User: My target is a bacteriocin immunity protein from Lactobacillaceae: MFKTADKRKYLLDFLEKHPNLNHDEKKVISDTINSLNEPKVLPYREMTAMTNELQKLSLYGKLSDDGKILLKQLNRSNWFFGLYYNIRFFG

My starting nanobody is: QVQLQESGGGLVQPGGSLRLSCAASGFTFSIKLMRWYRQAPGEEREFVAFILTKSGSTNYADSVKGRFTISRDNGKNTLYLQMNSLKPEDTAVYFCVADGYEYPASWGQGTQVTVSS

Co-folded model of the target and the binder:
Amino acid sequence: MFKTADKRKYLLDFLEKHPNLNHDEKKVISDTINSLNEPKVLPYREMTAMTNELQKLSLYGKLSDDGKILLKQLNRSNWFFGLYYNIRFFG
Amino acid sequence: QVQLQESGGGLVQPGGSLRLSCAASGFTFSIKLMRWYRQAPGEEREFVAFILTKSGSTNYADSVKGRFTISRDNGKNTLYLQMNSLKPEDTAVYFCVADGYEYPASWGQGTQVTVSS
Repeated sequence: MFKTADKRKYLLDFLEKHPNLNHDEKKVISDTINSLNEPKVLPYREMTAMTNELQKLSLYGKLSDDGKILLKQLNRSNWFFGLYYNIRFFG
Repeated sequence: QVQLQESGGGLVQPGGSLRLSCAASGFTFSIKLMRWYRQAPGEEREFVAFILTKSGSTNYADSVKGRFTISRDNGKNTLYLQMNSLKPEDTAVYFCVADGYEYPASWGQGTQVTVSS
């Protein structure tokens, strides 16, 4: 299970690297960062909830190109969780 | 450590304006995201707006979009919230929040805004 601090850092970095995210995408990400600040939060659960919200935006045609990048990264992480991604990236 | 101090709250009539300030001190270079939250009596804290410290990109809650403007003065590490067209439902304690890589986020003590009809 990834630590809460790692998830927050990932999202903060994503916001900085992608200033052209739209209003809905920025809100979903910022809400998730806020949830990850709560004590005793389950980071994987919050990231899954964010992924679901982004998938809804995609269904309605509301994802920007940068939002599509985020959703792709999140979907790849879910599919390769623990096995492929962690082995490749560091330990 | 980052310390935050809000100011500029007060009593205002509906349709009026206020400008909130939040002075940040300490390890301010570590701040990546600054936000305003508010909390009315008996309610949960509500997101108002955020600004990214590097790009200056902003975002607003739907309830305040077009009426409130978040900004900052990079040289003075001060966050602002310009609140126009105030409504009674904007009555709340407003909190300044600074997020960086270090957990948890830093919170100010809040400043009271009262919009009295």

How does it sit on the target?

Model: All structures and outcomes here are computed, not measured, and may be mistaken. Numbering runs sequentially along each chain.

The nanobody covers a mostly helical surface. Its CDR1 rests on target Leu12, while CDR2 meets target Leu15, Glu16, His23, Lys26 and Ser30. CDR3 reaches target Arg8, Lys9, Leu12, Asp13 and Asn37, and framework Tyr37 hydrogen-bonds to target Asn34.

User: Is the Leu52Asn variant expected to keep, gain or lose binding?

Model: It is predicted to lose binding, so the start remains the running best. In CDR2, Leu52 lies against target Leu15 and Glu16, whereas the asparagine variant has no reliable placement. A polar amide may suit that partly greasy patch poorly.

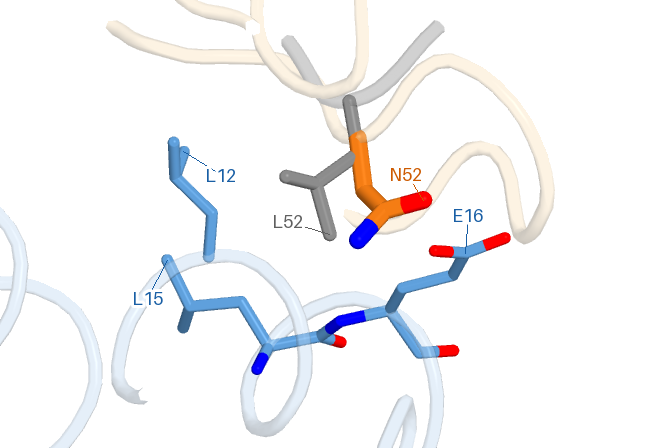
Leu52Asn, with the old side chain gray, the new one orange, and target Leu12, Leu15 and Glu16 blue. In every panel, a dashed line is a polar contact in that particular model; the text goes by what most predictions agree on, which may be fewer bonds.

User: Would Leu52Trp make the complex more or less stable?

Model: Far less stable, by prediction, so leucine stays. No convincing bound arrangement emerges, perhaps because the large indole cannot fit where leucine meets the target helix.

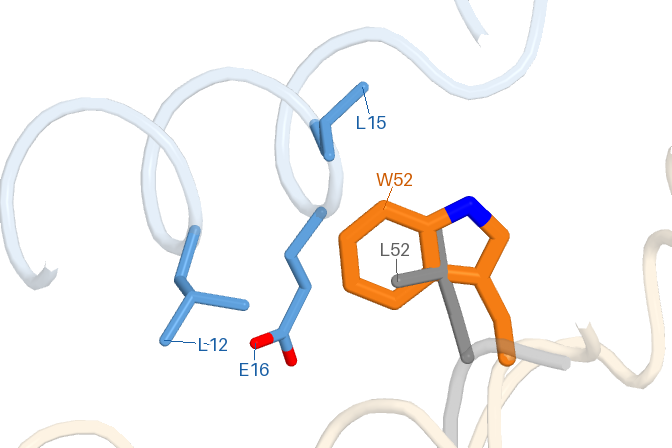
Leu52Trp beside target Leu12, Leu15 and Glu16.

User: Predict the consequence of Leu52Val for target engagement.

Model: Much stronger engagement is expected, and this becomes the running best. Valine still touches target Leu15 and Glu16. Binder Lys32 gains a salt bridge to target Glu16, and binder Leu33 and Ser57 reach target Leu15 and Pro19, respectively. Binder Lys54 loses its backbone hydrogen bond to target Glu16, and binder Tyr101 leaves target Leu12. The shorter hydrophobic side chain may let neighbouring residues settle closer.

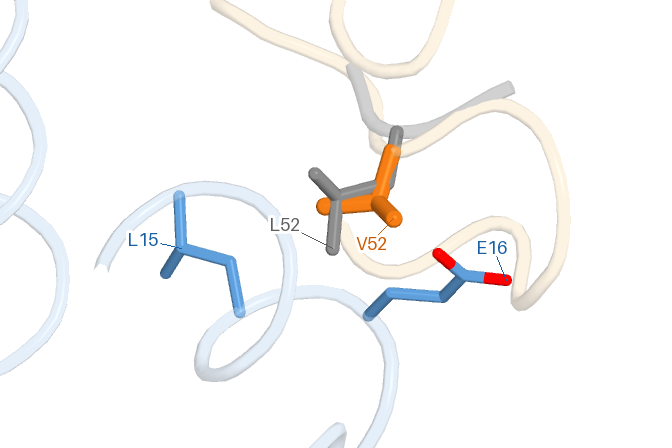
Leu52Val with target Leu15 and Glu16.

User: Does adding Ser55Thr keep, gain or lose binding?

Model: It gains predicted binding and is carried forward. Either residue at this CDR2 position only grazes target Glu16 and Pro19, so the benefit may be indirect. Binder Arg35 shifts its hydrogen bond from the target's Ser30 backbone to its Asn34, binder Tyr103 meets target Thr4, and binder Val52 loses touch with target Leu15.

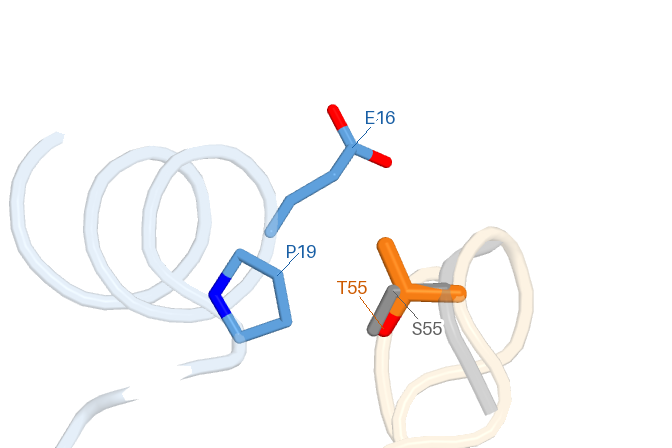
Ser55Thr near target Glu16 and Pro19.

User: With Lys32Val, is the complex more or less stable?

Model: Less stable in the prediction, so lysine stays. In CDR1, valine still contacts target Leu12 and touches Glu16, but cannot form lysine's salt bridge to the latter. Binder Tyr101 also loses its hold on target Asp13, and binder Tyr103 its hydrogen bond to the target's Glu38 backbone. The positive charge probably matters here.

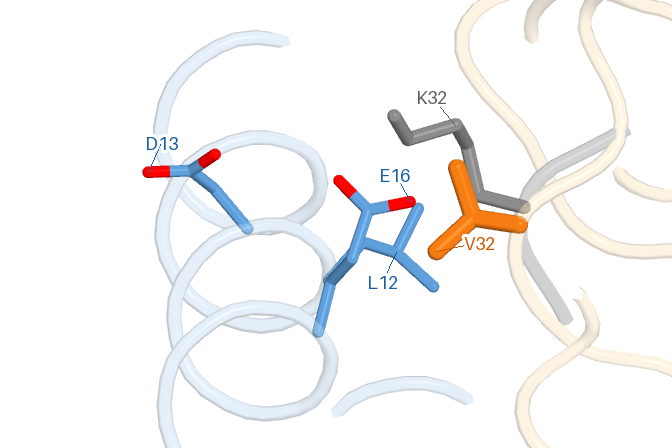
Lys32Val with target Leu12, Asp13 and Glu16.

User: What does Asn59Met do to engagement?

Model: Little change is expected, and the running best keeps asparagine. This CDR2 residue hydrogen-bonds to target His23 and rests against it and Lys26. Methionine gives up those bonds but extends the packing to target Lys27, while the backbone of binder Tyr60 bonds to target His23. The gains and losses may cancel.

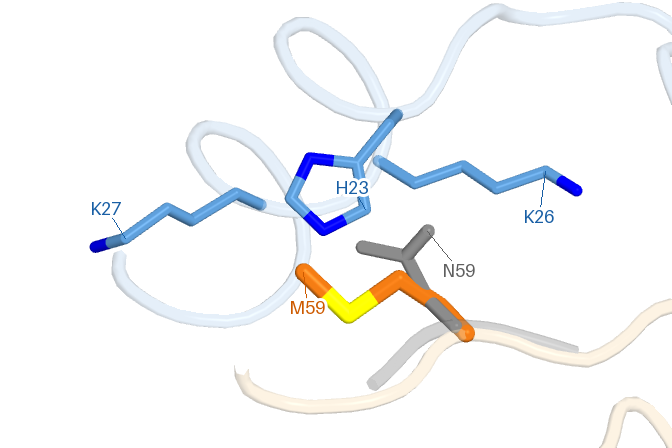
Asn59Met beside target His23, Lys26 and Lys27.

User: Should Gly100Thr keep, gain or lose binding?

Model: A gain is predicted, and the swap joins the running best. Both residues hydrogen-bond to target Arg8 through the CDR3 backbone, and binder Phe50 now reaches target Leu15. Threonine adds no contact of its own, but being less flexible than glycine, it may steady the loop.

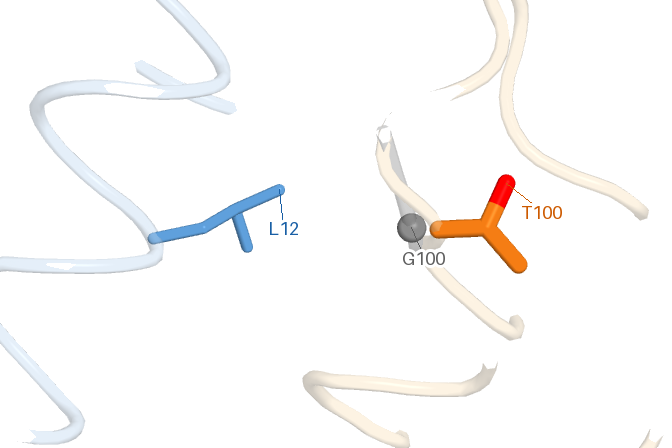
Gly100Thr near target Leu12.

User: If Phe50Val goes in, is the complex more or less stable?

Model: It is modelled as far less stable, so phenylalanine stays. Its ring in CDR2 spans target Leu15, Lys26 and Ser30, and with valine the binder finds no dependable position. Valine is probably too short to bridge them.

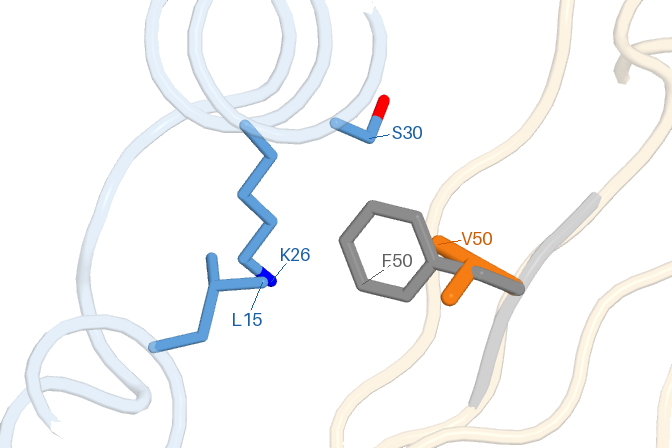
Phe50Val laid onto the earlier design's pose, with target Leu15, Lys26 and Ser30.

User: Predict how Lys54Arg affects engagement.

Model: Predicted engagement is about the same, and lysine is retained. Both side chains lean on target Glu16 from CDR2, and binder Thr55 now touches it too. One long, positive side chain seems to serve as well as the other.

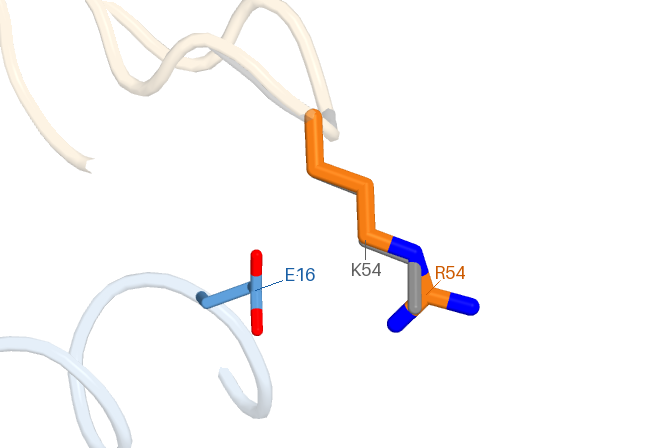
Lys54Arg beside target Glu16.

User: Is Asp99Tyr expected to keep, gain or lose binding?

Model: It is expected to lose binding and is set aside. In CDR3, Asp99 forms a salt bridge with target Arg8, touches target Leu12 and hydrogen-bonds to target Asn37. Tyrosine instead lies against target Ile33 and Asn37 and bonds to target Asn34, while binder Arg35 switches from that residue to target Ser30. The new contacts apparently do not repay the lost charge pair.

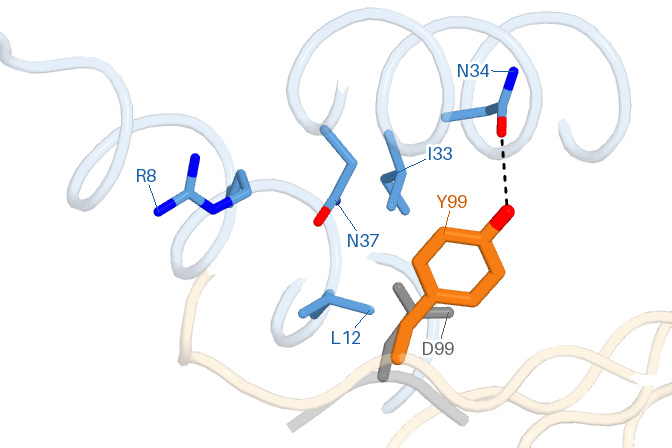
Asp99Tyr with target Arg8, Leu12, Ile33, Asn34 and Asn37.

User: Would Asp99Gly raise or lower the complex's stability?

Model: Computed stability falls sharply, so aspartate stays. Glycine makes no lasting target contact. Binder Tyr101 picks up target Arg8 and Leu12, but binder Lys32, Arg35 and Phe50 lose their respective links to target Glu16, Asn34 and Leu15. Aspartate may therefore help seat the wider interface.

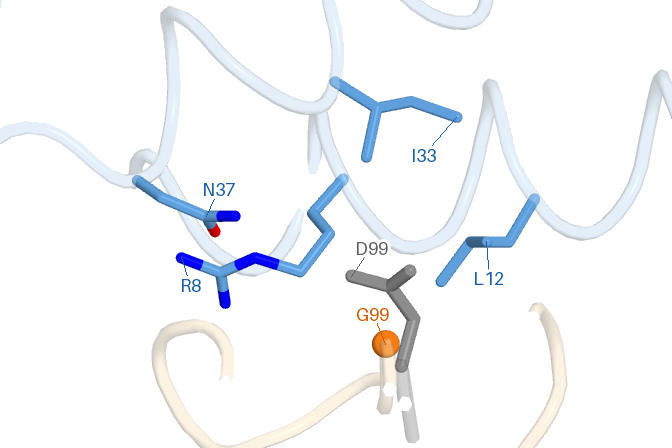
Asp99Gly with target Arg8, Leu12, Ile33 and Asn37.

User: What follows for engagement from Val52Tyr?

Model: Much weaker engagement is predicted, and valine stays. Valine sits against target Glu16, whereas the tyrosine variant cannot be placed with confidence. As with tryptophan, the ring is probably too bulky.

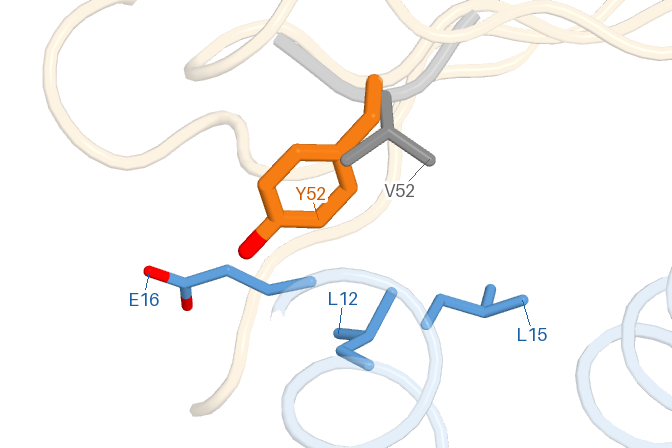
Val52Tyr beside target Leu12, Leu15 and Glu16.

User: Does Arg35Tyr keep, gain or lose binding?

Model: The prediction is a large loss, so the running best stands. Arg35 in CDR1 hydrogen-bonds to target Asn34, and tyrosine leaves the bound arrangement uncertain. A rigid ring may be unable to copy arginine's flexible, polar reach.

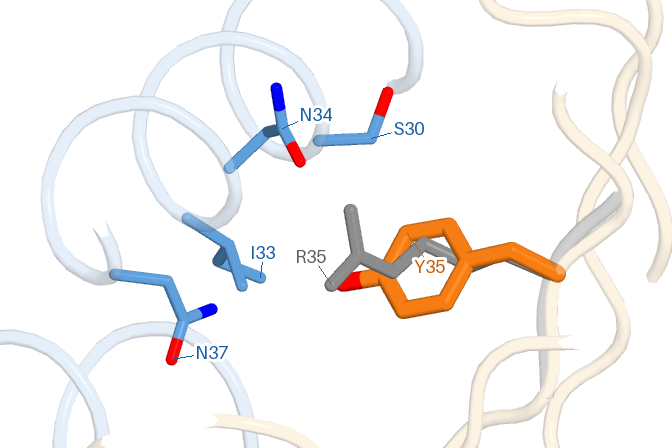
Arg35Tyr laid onto the earlier design's pose, with target Ser30, Ile33, Asn34 and Asn37.

User: Is the complex more or less stable with Asp99Ser?

Model: Far less stable, as modelled, and the swap is dropped. Serine only brushes target Leu12 and Ile33, without aspartate's bonds to target Arg8 and Asn37. Binder Lys32, Arg35 and Phe50 lose the same links as with glycine. Polarity alone seems unable to replace the carboxylate.

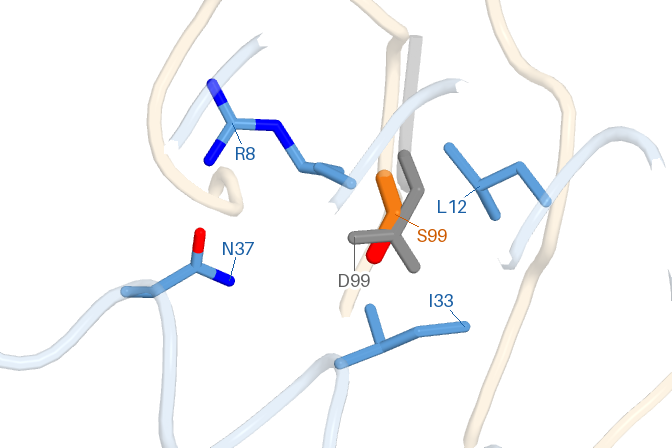
Asp99Ser with target Arg8, Leu12, Ile33 and Asn37.

User: Predict the effect of Leu33Tyr on engagement.

Model: Much weaker engagement is expected, so CDR1 keeps leucine. Tyrosine preserves the contacts with target Leu12 and Leu15, adds target Ile33 and hydrogen-bonds to target Ser30. However, binder Phe50 leaves target Leu15, and binder Ala105 loses its backbone bond to target Asn37. Crowding is possible, but the contacts do not explain so large a drop.

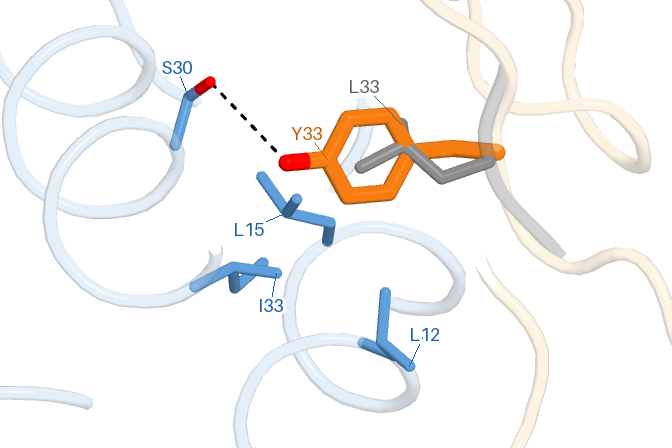
Leu33Tyr with target Leu12, Leu15, Ser30 and Ile33.

User: Would Arg35Leu keep, gain or lose binding?

Model: Predicted binding drops steeply, and arginine stays. Leucine's side chain cannot hydrogen-bond to target Asn34, and no trustworthy placement emerges. Together with tyrosine, this suggests that hydrophobic bulk cannot replace arginine's length and polar tip.

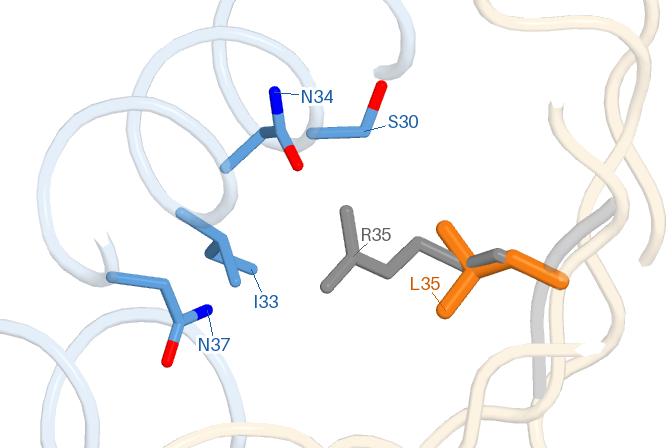
Arg35Leu laid onto the earlier design's pose, with target Ser30, Ile33, Asn34 and Asn37.

User: Does Lys32Phe make the complex more or less stable?

Model: Far less stable, by prediction, so lysine remains. The binder sits differently, with phenylalanine against target Leu15, Lys26 and Ser30 instead of Leu12 and Glu16. As with valine, losing the salt bridge may contribute, though the changed orientation makes the cause hard to isolate.

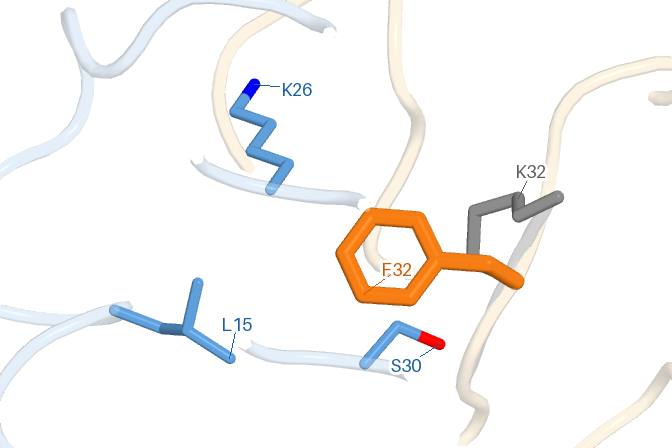
Lys32Phe with the old binder laid onto the new pose, beside target Leu15, Lys26 and Ser30.

User: Which design ranks best overall?

Model: The variant combining Leu52Val, Ser55Thr and Gly100Thr has far better predicted binding than the start, and a confidently modelled interface.

Its sequence is: QVQLQESGGGLVQPGGSLRLSCAASGFTFSIKLMRWYRQAPGEEREFVAFIVTKTGSTNYADSVKGRFTISRDNGKNTLYLQMNSLKPEDTAVYFCVADTYEYPASWGQGTQVTVSS

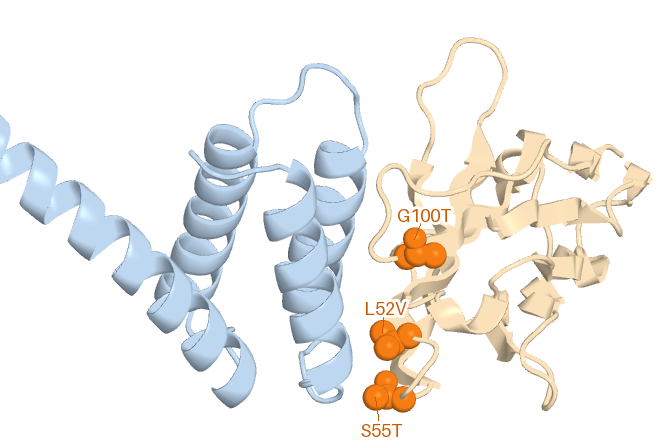
The whole final complex, with the target pale blue, the binder pale orange and the side chains changed from the start as orange spheres.

User: What does this target want from a binder?

Model: The predictions favor a closely fitted hydrophobic patch flanked by matched charges. On the binder, Leu33 and aromatic Phe50 cover the target's Leu12 and Leu15 between them. Positive Lys32 pairs with target Glu16, negative Asp99 with target Arg8, and long, polar Arg35 reaches target Asn34. Binder residues 57 to 59 add hydrogen bonds to target His23 and Lys26, as do binder Tyr101 to target Asp13 and binder Tyr103 to the backbone of target Asn37 and Glu38.

They also favor compact valine at binder position 52 and threonine at 55 and 100, while tolerating arginine at 54 and methionine at 59. They argue against large rings at 33 or 52, a polar amide at 52, shrinking Phe50, and removing the charge at 32, 35 or 99.